A site built from helices poses a particular chemical problem. Its backbone hydrogen bonds are largely satisfied internally, so a binder must recognize side chains, covering the nonpolar ones while compensating any polar groups that it strips of water. The target here, a four helix bundle protein from Bacteroidota, presented such a site to a 64-residue minibinder.

Target sequence: MKHNFKNLKIWILSLEITSDIHKICLDFPKSETYGLVSQMNRAAVSMPSNIAEGSNRENVHFKHYLNISLGSSFELQTQLLIANQNKYLSNEKSNEIENKIIEFQKMTVGFINKL

Starting binder sequence: MIPAESYSRLSPEEKEIAREAMRRKAASSRNPDPEKPERIVELRLRFLNGEIDAEEFRREIRAQ

The two are predicted to dock like this:
């Protein structure tokens, strides 16, 4: 069964998270260019990319791509918390983005469970 | 801030889905150690739960 990924709430939210990560990384120290900045943007982009890749597949294969997307979200959450501990962004902005990541995780786990 | 609590509020079935996603992300195709993905999942959960800080997490991950 195929899905139109542009209508999936998880895909839409993952794009929003990706945009938020890009914006906060613009203000990270230059020493992080090939560290946290590179790592966080890669993890963030992986989320919508894998949803889109899997959406054109049968459900068993879609689950595989959704698992990759979900794994990237835990990696991103970890990296965001590290960035916050290093004071690269405000607590308020960090909490805002983390809440979106948590919502993404809950929705994606529920979606996988129903396929 | 409640990041550590989001995982703990998942049902057992949902926790296993999340753990599998973390295991797959931790798995390396180049030098497979069958126990390494599980160790990485436990380290990540300890960090997300606030049991270890970022410096210790990075140190332990590098040691894997």
């Amino acid at each position: 069964m195929k899905h139109n990924f542009k209508n999936l709430k998880i895909w839409i939210l993952s794009l929003e998270i990706t945009s938020d990560i890009h914006k906060i990384c613009l203000d990270f120290p230059k020493s992080e260019t090939y560290g946290l900045v590179s790592q966080m943007n890669r993890a963030a982009v992986s989320m919508p990319s894998n949803i889109a890749e899997g959406s054109n597949r049968e459900n068993v294969h879609f689950k595989h791509y959704l698992n990759i997307s979900l794994g990237s979200s835990f990696e991103l959450q970890t990296q965001l918390l590290i960035a916050n501990q290093n004071k690269y962004l405000s607590n308020e902005k960090s909490n805002e983005i983390e809440n979106k990541i948590i919502e993404f995780q809950k929705m994606t786990v529920g979606f996988i469970n129903k396929l | 801030m409640i990041p550590a609590e989001s995982y703990s509020r998942l049902s057992p079935e949902e926790k296993e889905i999340a753990r599998e996603a973390m295991r797959r992300k931790a798995a390396s195709s180049r030098n497979p150690d069958p126990e390494k993905p599980e160790r990485i999942v436990e380290l990540r959960l300890r960090f997300l739960n606030g049991e270890i800080d970022a410096e210790e997490f990075r140190r332990e991950i590098r040691a894997q």

All structures and binding outcomes described here were computed, not measured. Each design added a set of swaps to the best binder so far, termed the working design, and was compared with it. Swapped residues always belong to the binder, and their partners are marked as the target's.

## Design 1

The binder received threonine in place of Lys25 and histidine in place of Ala54. The starting sequence had no reliable placement on the target, so neither residue had assignable contacts. When assessed, the variant was predicted to underperform the start, which remained the working design. It also lacked a reliable placement, leaving the decline unexplained.

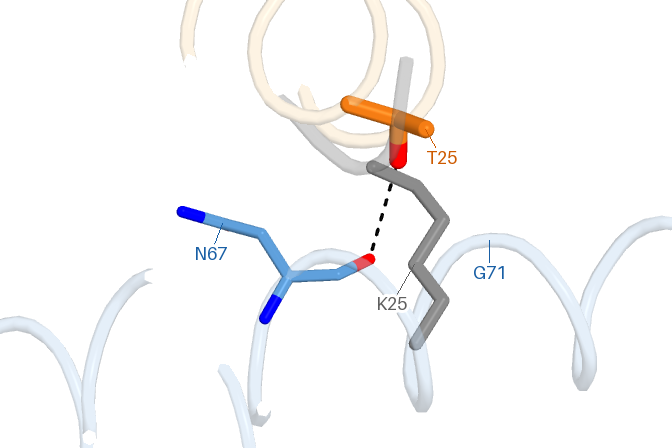
Threonine (orange) in place of Lys25 (gray), with target Asn67 and Gly71 (blue) and the old binder superimposed on the new pose. These views use one predicted model apiece and draw its polar contacts as dashes; the discussion ignores those that don't recur across predictions.

## Design 2

The swaps were tyrosine in place of Arg24, glycine in place of Arg30 and proline in place of Leu43, none of which had defined partners. So modified, the binder was predicted to bind more readily, and it became the working design. Tyr24, in helix 1, lay against target His64, Asn67 and Ile68, whereas Gly30 and Pro43 made no persistent contact. The ring plausibly supplied an anchor, although its effect was not isolated.

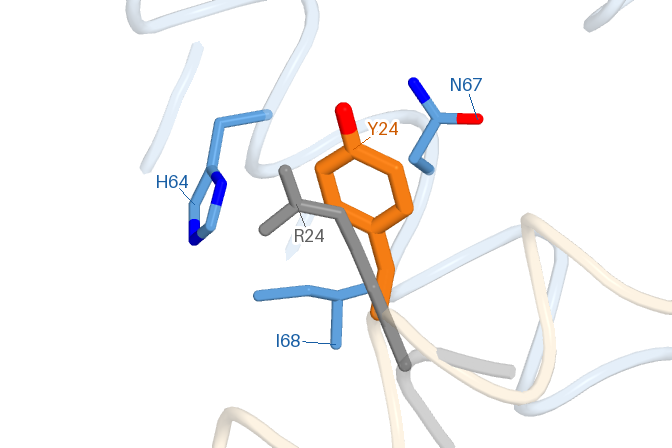
Tyrosine in place of Arg24, with target His64, Asn67 and Ile68.

## Design 3

Arginine returned in place of Tyr24, which had covered target His64, Asn67 and Ile68. Lysine went in place of Arg44, a helix 2 residue touching target Glu75 and Thr78. Given these swaps, the binder was expected to bind far worse, and both were discarded. It could no longer be placed reliably, consistent with an anchoring role for Tyr24, though shortening residue 44 may also have mattered.

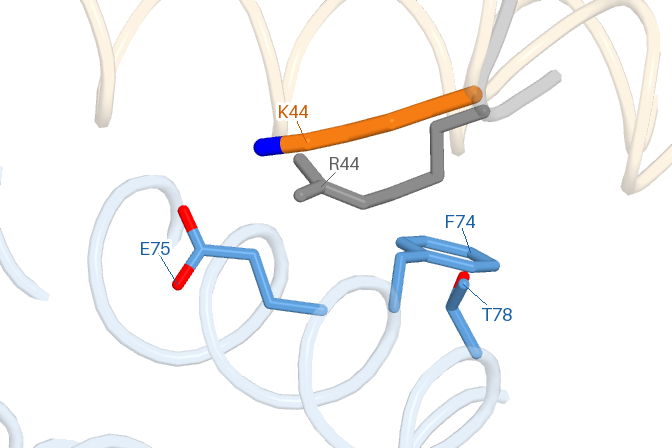
Lysine in place of Arg44, superimposed on the earlier pose with target Phe74, Glu75 and Thr78.

## Design 4

This design carried tyrosine in place of Ala21, which had met target Leu70 and Phe74, and histidine in place of Phe57, which had reached from helix 3 to target Thr78 and Ile82. Predicted binding deteriorated sharply versus the working design, which was retained. No dependable complex emerged. Tyrosine may have crowded a close approach between helices, and histidine may have weakened a nonpolar contact.

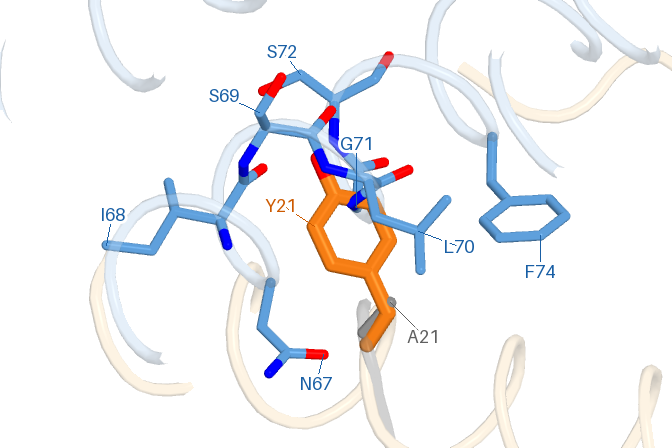
Tyrosine in place of Ala21, superimposed on the earlier pose with target Leu70, Gly71 and Phe74.

## Design 5

Helix 1 received valine in place of Ile17, tyrosine in place of Ala21 and aspartate in place of Ser28. Ile17 had touched target Val109, Ala21 target Leu70 and Phe74, and Ser28 target Ile68. In short, the prediction was much worse binding, and nothing was kept. The binding geometry became uncertain. Bulk at position 21 was again suspect, as was a charge beside nonpolar target Ile68.

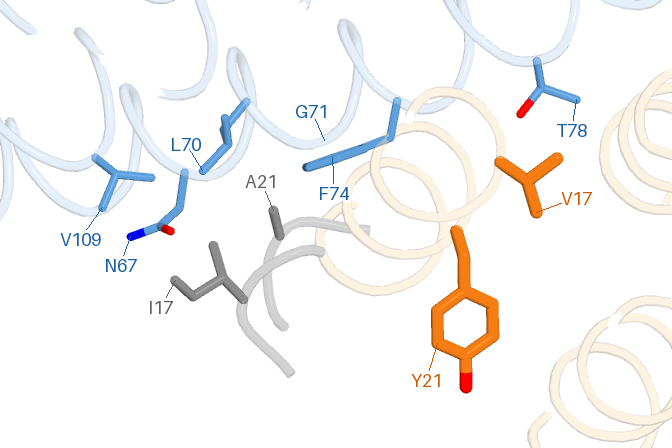
Tyrosine in place of Ala21 and valine in place of Ile17, superimposed near target Leu70, Phe74 and Val109.

## Design 6

Histidine went in place of both Met22, a neighbor of target Phe74, and Tyr24, on the patch around target Ile68. Glutamate went in place of Phe47, which had covered target Thr78, Leu81 and Ile82, and isoleucine in place of Ala54, which had grazed target Ile82 and Gln85. With these installed, the binder was predicted to be far inferior and was set aside. No interface could be trusted. Burying glutamate against aliphatic side chains was one likely cost among several.

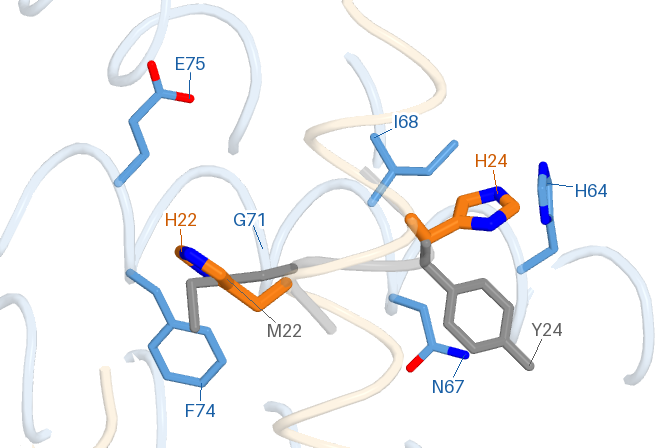
Histidines in place of Tyr24 and Met22, with target His64, Asn67, Ile68 and Phe74.

## Design 7

The swaps were leucine in place of Tyr7, arginine in place of Lys15, glutamine in place of Ile17 and glutamine in place of Arg58. The first two positions had lacked stable partners, while Ile17 had touched target Val109 and Arg58 had brushed target Ile82. On assessment, this binder was predicted to outperform the working design, and replaced it.

Leu7, in the opening loop, reached target Phe74. Gln17 kept the contact with target Val109 and hydrogen-bonded to target Asn67, Gln58 settled against target Ile82, and Arg15 stayed unengaged. Binder Arg44 exchanged packing against target Thr78 for a hydrogen bond, while binder Ala21 and Leu48 lost contact with target Phe74 and Thr78, respectively. Glutamine, with methylenes ending in an amide, may have suited the mixed surroundings of position 17, but no single swap could be credited.

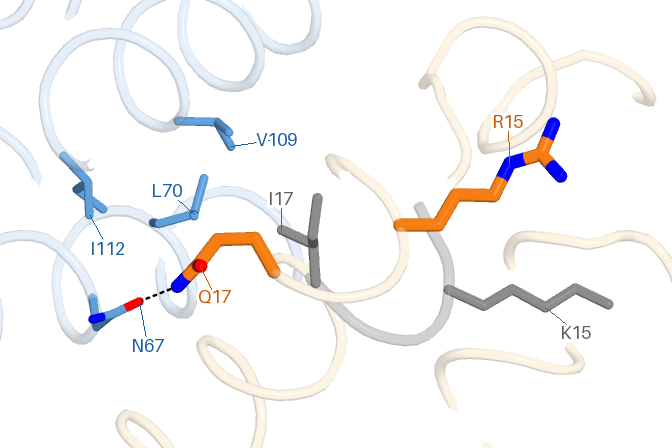
Glutamine in place of Ile17 and arginine in place of Lys15, with target Asn67 and Val109.

## Design 8

Tyrosine went in place of both Met1, which had skimmed target Asn84 and Gln85, and Glu14, which had salt-bridged target Lys106 and touched Val109. Histidine went in place of Lys25, which had lain over target Gly71 and Ser72, hydrogen-bonding to the serine and salt-bridging target Glu75. The altered binder was predicted to bind less readily and was dropped.

Tyr1 only grazed target Asn95, and Tyr14 rested on target Gln105, Lys106 and Val109. His25 kept lysine's partners but met target Glu75 through packing and a hydrogen bond. Losing two salt bridges may have outweighed the gains, which included a hydrogen bond from binder Gln17 to target Asn113.

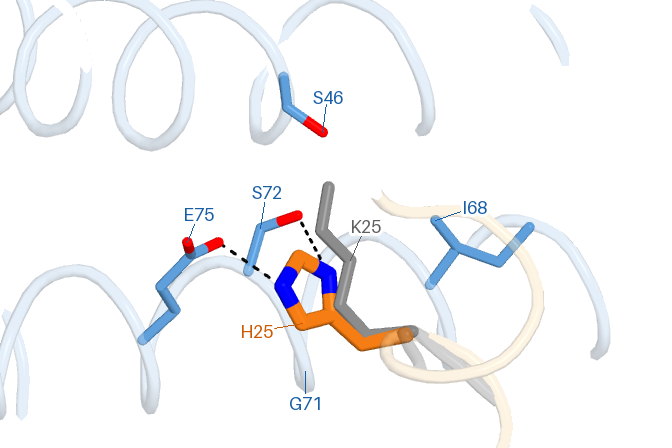
Histidine in place of Lys25, with target Gly71, Ser72 and Glu75.

## Design 9

This design had methionine in place of Gln17, leucine in place of Ala21 and glutamine in place of Ala54. Gln17 had engaged target Asn67 and Val109, Ala21 target Asn67 and Leu70, and Ala54, marginally, target Ile82 and Gln85. Given these swaps, much poorer binding was expected, and the working design stood. The variant found no convincing position, perhaps because leucine crowded the interface and methionine lacked glutamine's amide.

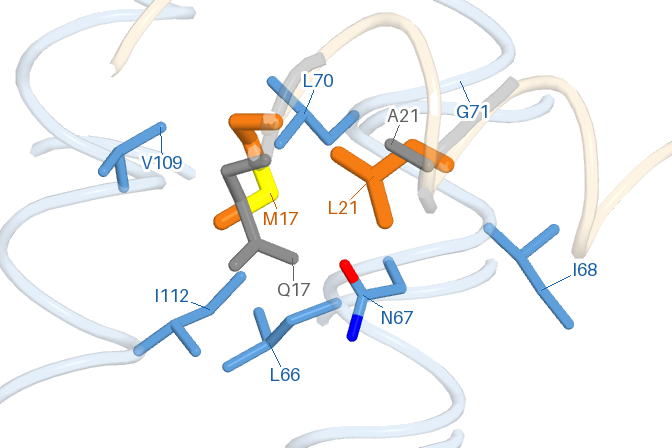
Leucine in place of Ala21 and methionine in place of Gln17, superimposed near target Asn67, Leu70 and Val109.

## Design 10

Isoleucine went in place of both Glu14 and Lys25, the salt-bridge partners of target Lys106 and Glu75, respectively. Computed binding deteriorated steeply, and neither swap was kept. No reliable complex remained. As in design 8, both charge pairs were removed, and β-branched side chains may also have fitted helix 1 poorly.

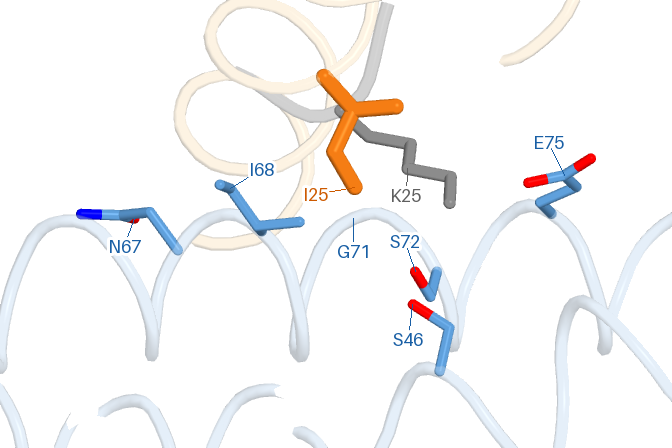
Isoleucine in place of Lys25, superimposed on the earlier pose with target Gly71, Ser72 and Glu75.

## Design 11

Helix 1 took glycine in place of Ala18, arginine in place of Ala21 and phenylalanine in place of Tyr24. Ala18 had touched target Phe74, Ala21 target Asn67 and Leu70, and Tyr24 target His64, Asn67 and Ile68. In brief, far worse binding was predicted, and the swaps were discarded. Placement was uncertain. Glycine may have loosened the helix and arginine crowded the interface, so the value of the tyrosine hydroxyl remained unknown.

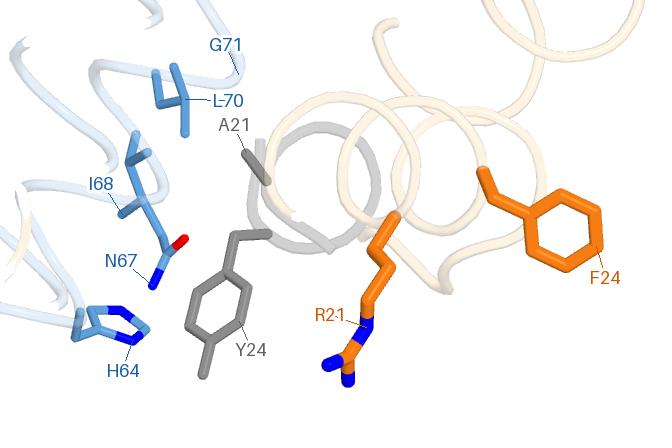
Arginine in place of Ala21 and phenylalanine in place of Tyr24, superimposed near target His64, Asn67 and Leu70.

## Design 12

Each helix received one swap: lysine in place of Arg19, isoleucine in place of Pro37 and alanine in place of Glu55. None of the old residues had steadily touched the target. With these installed, the binder was predicted to be superior, and it became the working design. The new residues were equally unengaged, so contacts did not explain the gain. Removing a proline may have steadied helix 2.

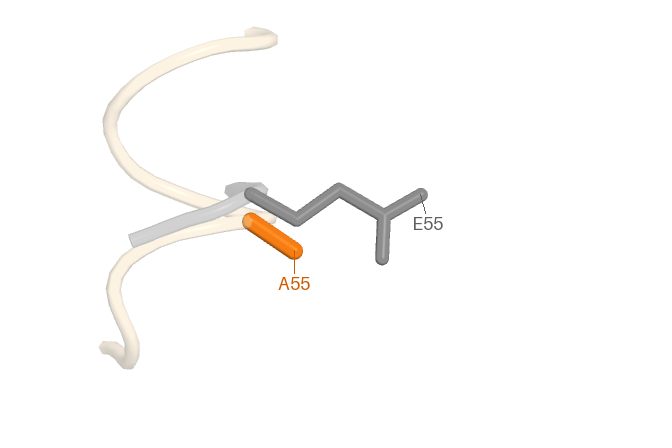
Alanine in place of Glu55, with no target residue near enough to be drawn.

## Design 13

The binder received valine in place of Glu14, leucine in place of Gln17 and alanine in place of Arg44. Glu14 had paired with target Lys106 and Gln17 with target Asn67, both beside target Val109, while Arg44 had touched target Glu75. When assessed, the variant was predicted to underperform by a wide margin and was dropped. Its interface was unresolved, possibly because aliphatic side chains left polar target groups without partners.

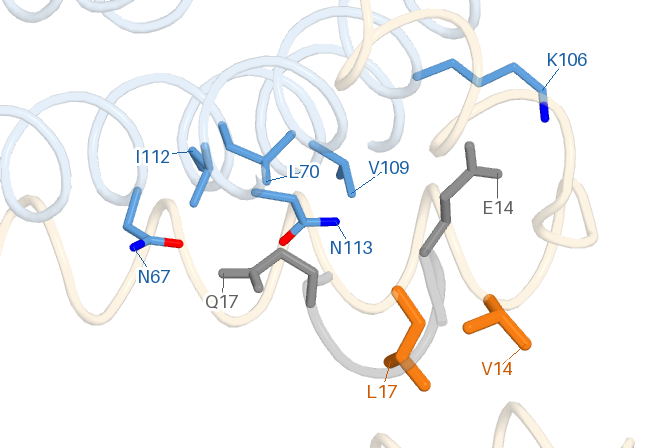
Leucine in place of Gln17 and valine in place of Glu14, superimposed near target Asn67, Lys106 and Val109.

## Design 14

Tyrosine went in place of Lys25, which still contacted target Gly71 and Ser72 but no longer salt-bridged target Glu75. Arginine went in place of Pro32, an unengaged loop residue. The binder was now predicted to bind more readily, and both swaps were carried forward.

Tyr25 spread over target Gly71, Ser72 and Glu75, without lysine's hydrogen bond to the serine, and Arg32 found no lasting partner. Binder Arg44 gained a salt bridge to target Glu75, while binder Gln58 left target Ile82. Glycine leaves a shallow hollow on a helix, which the broad ring plausibly filled, although the two swaps were not separated.

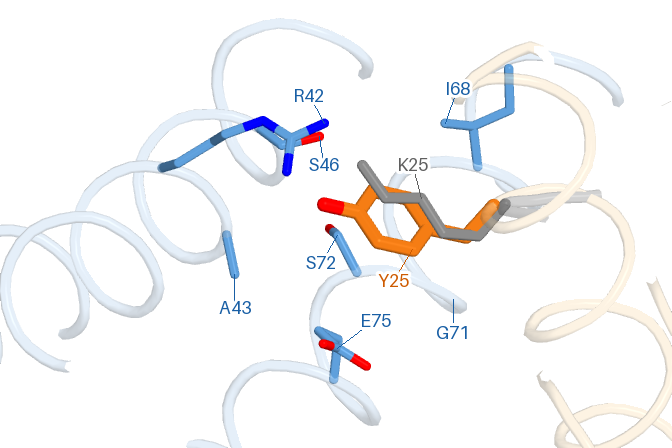
Tyrosine in place of Lys25, with target Gly71, Ser72 and Glu75.

## Design 15

Helix 2 took phenylalanine in place of Arg44, the partner of target Glu75, and threonine in place of Leu48, which had rested on target Phe74 and Gln77. Given this pair, the binder was expected to bind much worse, and neither was adopted. It had no credible placement, probably reflecting the lost salt bridge, reduced nonpolar cover, or both.

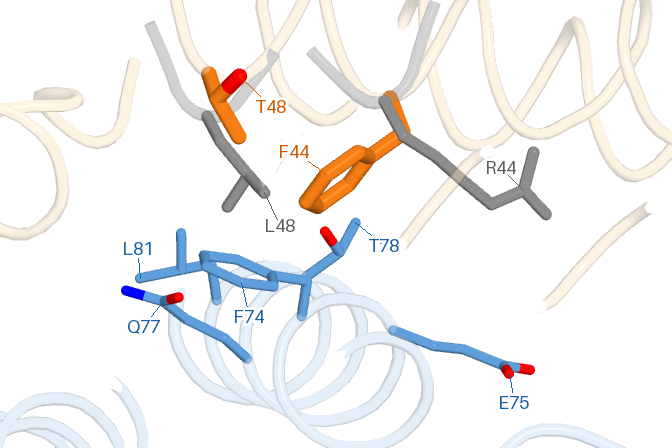
Threonine in place of Leu48 and phenylalanine in place of Arg44, with target Phe74, Glu75 and Gln77.

## Design 16

The swaps were asparagine in place of Arg9, arginine in place of Tyr24 and valine in place of Tyr25. Loop residue Arg9 had hydrogen-bonded to target Asn99, touched target Ile102 and made a backbone hydrogen bond with target Lys106. The tyrosines had spanned target His64 to Glu75. Modelled binding deteriorated greatly versus the working design, which was retained. No clear arrangement emerged, and removing both rings plausibly sacrificed much of the packing.

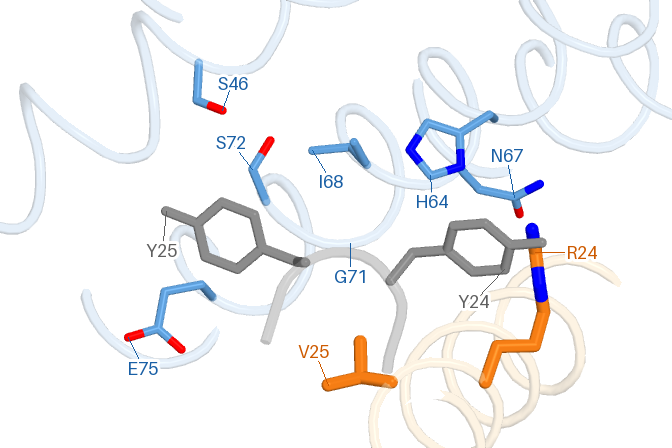
Valine in place of Tyr25 and arginine in place of Tyr24, superimposed near target His64, Ile68 and Gly71.

## Design 17

This design carried glutamate in place of Arg9, tyrosine in place of both Ser28 and Arg44, and leucine in place of Phe47. Arg9 had engaged target Asn99, Ile102 and Lys106; Ser28, target Ile68; Arg44, target Glu75; and Phe47, target Thr78, Leu81 and Ile82. In short, far weaker binding was predicted, and nothing was kept. The complex was too uncertain to interpret, although losing two arginines near target Glu75 and Glu98 may have hurt electrostatically.

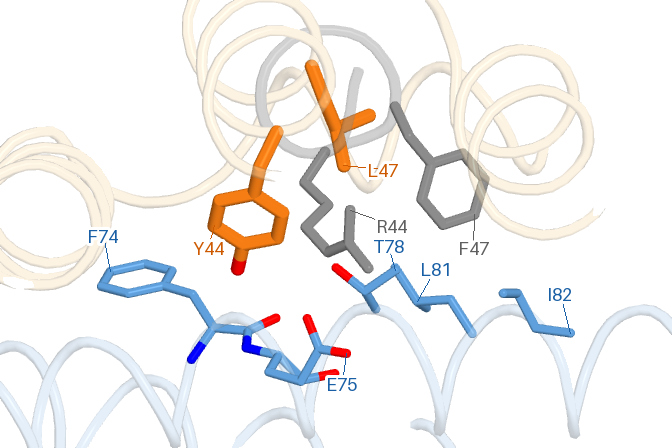
Tyrosine in place of Arg44 and leucine in place of Phe47, superimposed near target Glu75, Thr78 and Ile82.

## Design 18

Glutamate went in place of Ser6, which had hydrogen-bonded to target Gln77 and Glu98. It came with glycine in place of Arg9, beside target Asn99, Ile102 and Lys106, and valine in place of Tyr25, over target Gly71, Ser72 and Glu75. With these installed, the binder was predicted to be greatly inferior and was set aside. Its position became indeterminate. Repulsion from target Glu98, a looser loop and the missing ring were all possible causes.

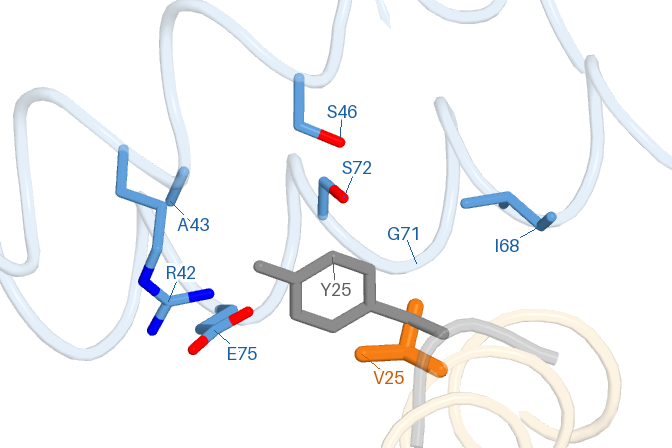
Valine in place of Tyr25, with target Gly71, Ser72 and Glu75.

## Design 19

The binder received glutamine in place of Tyr24 and leucine in place of Tyr25, which together had covered target His64, Asn67, Ile68, Gly71, Ser72 and Glu75. On assessment, it was predicted to fall far short of the working design, which stood. No trustworthy interface remained. Because only the tyrosines changed, this was the most direct evidence that at least one of them mattered, probably through its broad, flat surface.

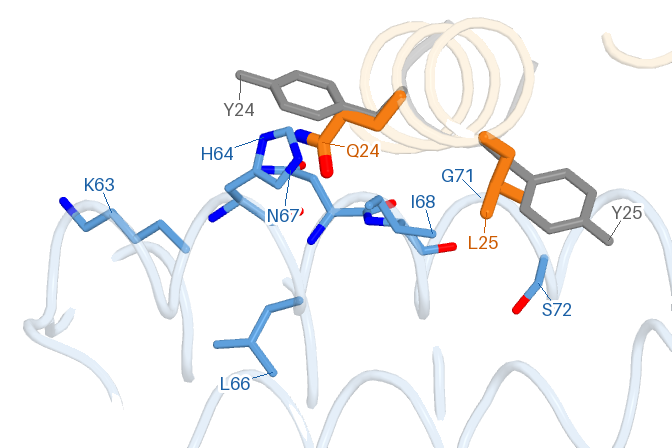
Leucine in place of Tyr25 and glutamine in place of Tyr24, superimposed near target His64, Ile68 and Gly71.

## The final binder and the site's preferences

Design 14 was the best overall and included the swaps from designs 2, 7 and 12. It was predicted to bind far better than the start, through a confidently modelled interface.

Final binder sequence: MIPAESLSRLSPEEREQAKEAMRYYAASSGNRDPEKIERIVEPRLRFLNGEIDAAEFQREIRAQ

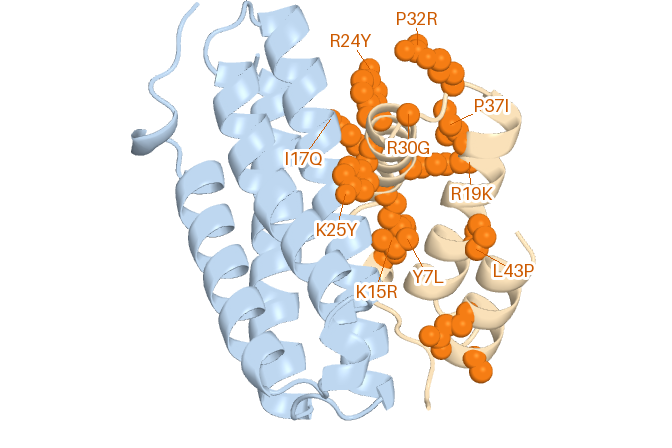
The final complex, with the target pale blue, the binder pale orange and side chains that differ from the start as orange spheres.

The predictions favored tyrosines at binder positions 24 and 25, the first against target His64, Asn67 and Ile68 and the second over target Gly71, Ser72 and Glu75. They also favored a small residue at position 21, facing target Leu70. Binder Leu7, Leu10, Ala18, Met22 and Leu48 formed a nonpolar cluster around target Phe74, while binder Phe47 and Phe57 covered target Thr78 and Ile82.

Around this core, the favored binder matched polar groups: Glu14 with target Lys106, Arg44 with target Glu75, Ser6 with target Gln77 and Glu98, and Arg9 with target Asn99. Gln17 stayed against target Val109, although its earlier hydrogen bond was absent from the final model.

The predictions disfavored designs that enlarged Ala21, replaced either tyrosine, removed those polar partners or put polar side chains into the nonpolar contacts. Because swaps always came in groups, these preferences were inferences, best supported where they recurred, as at positions 14, 21, 24, 25 and 44.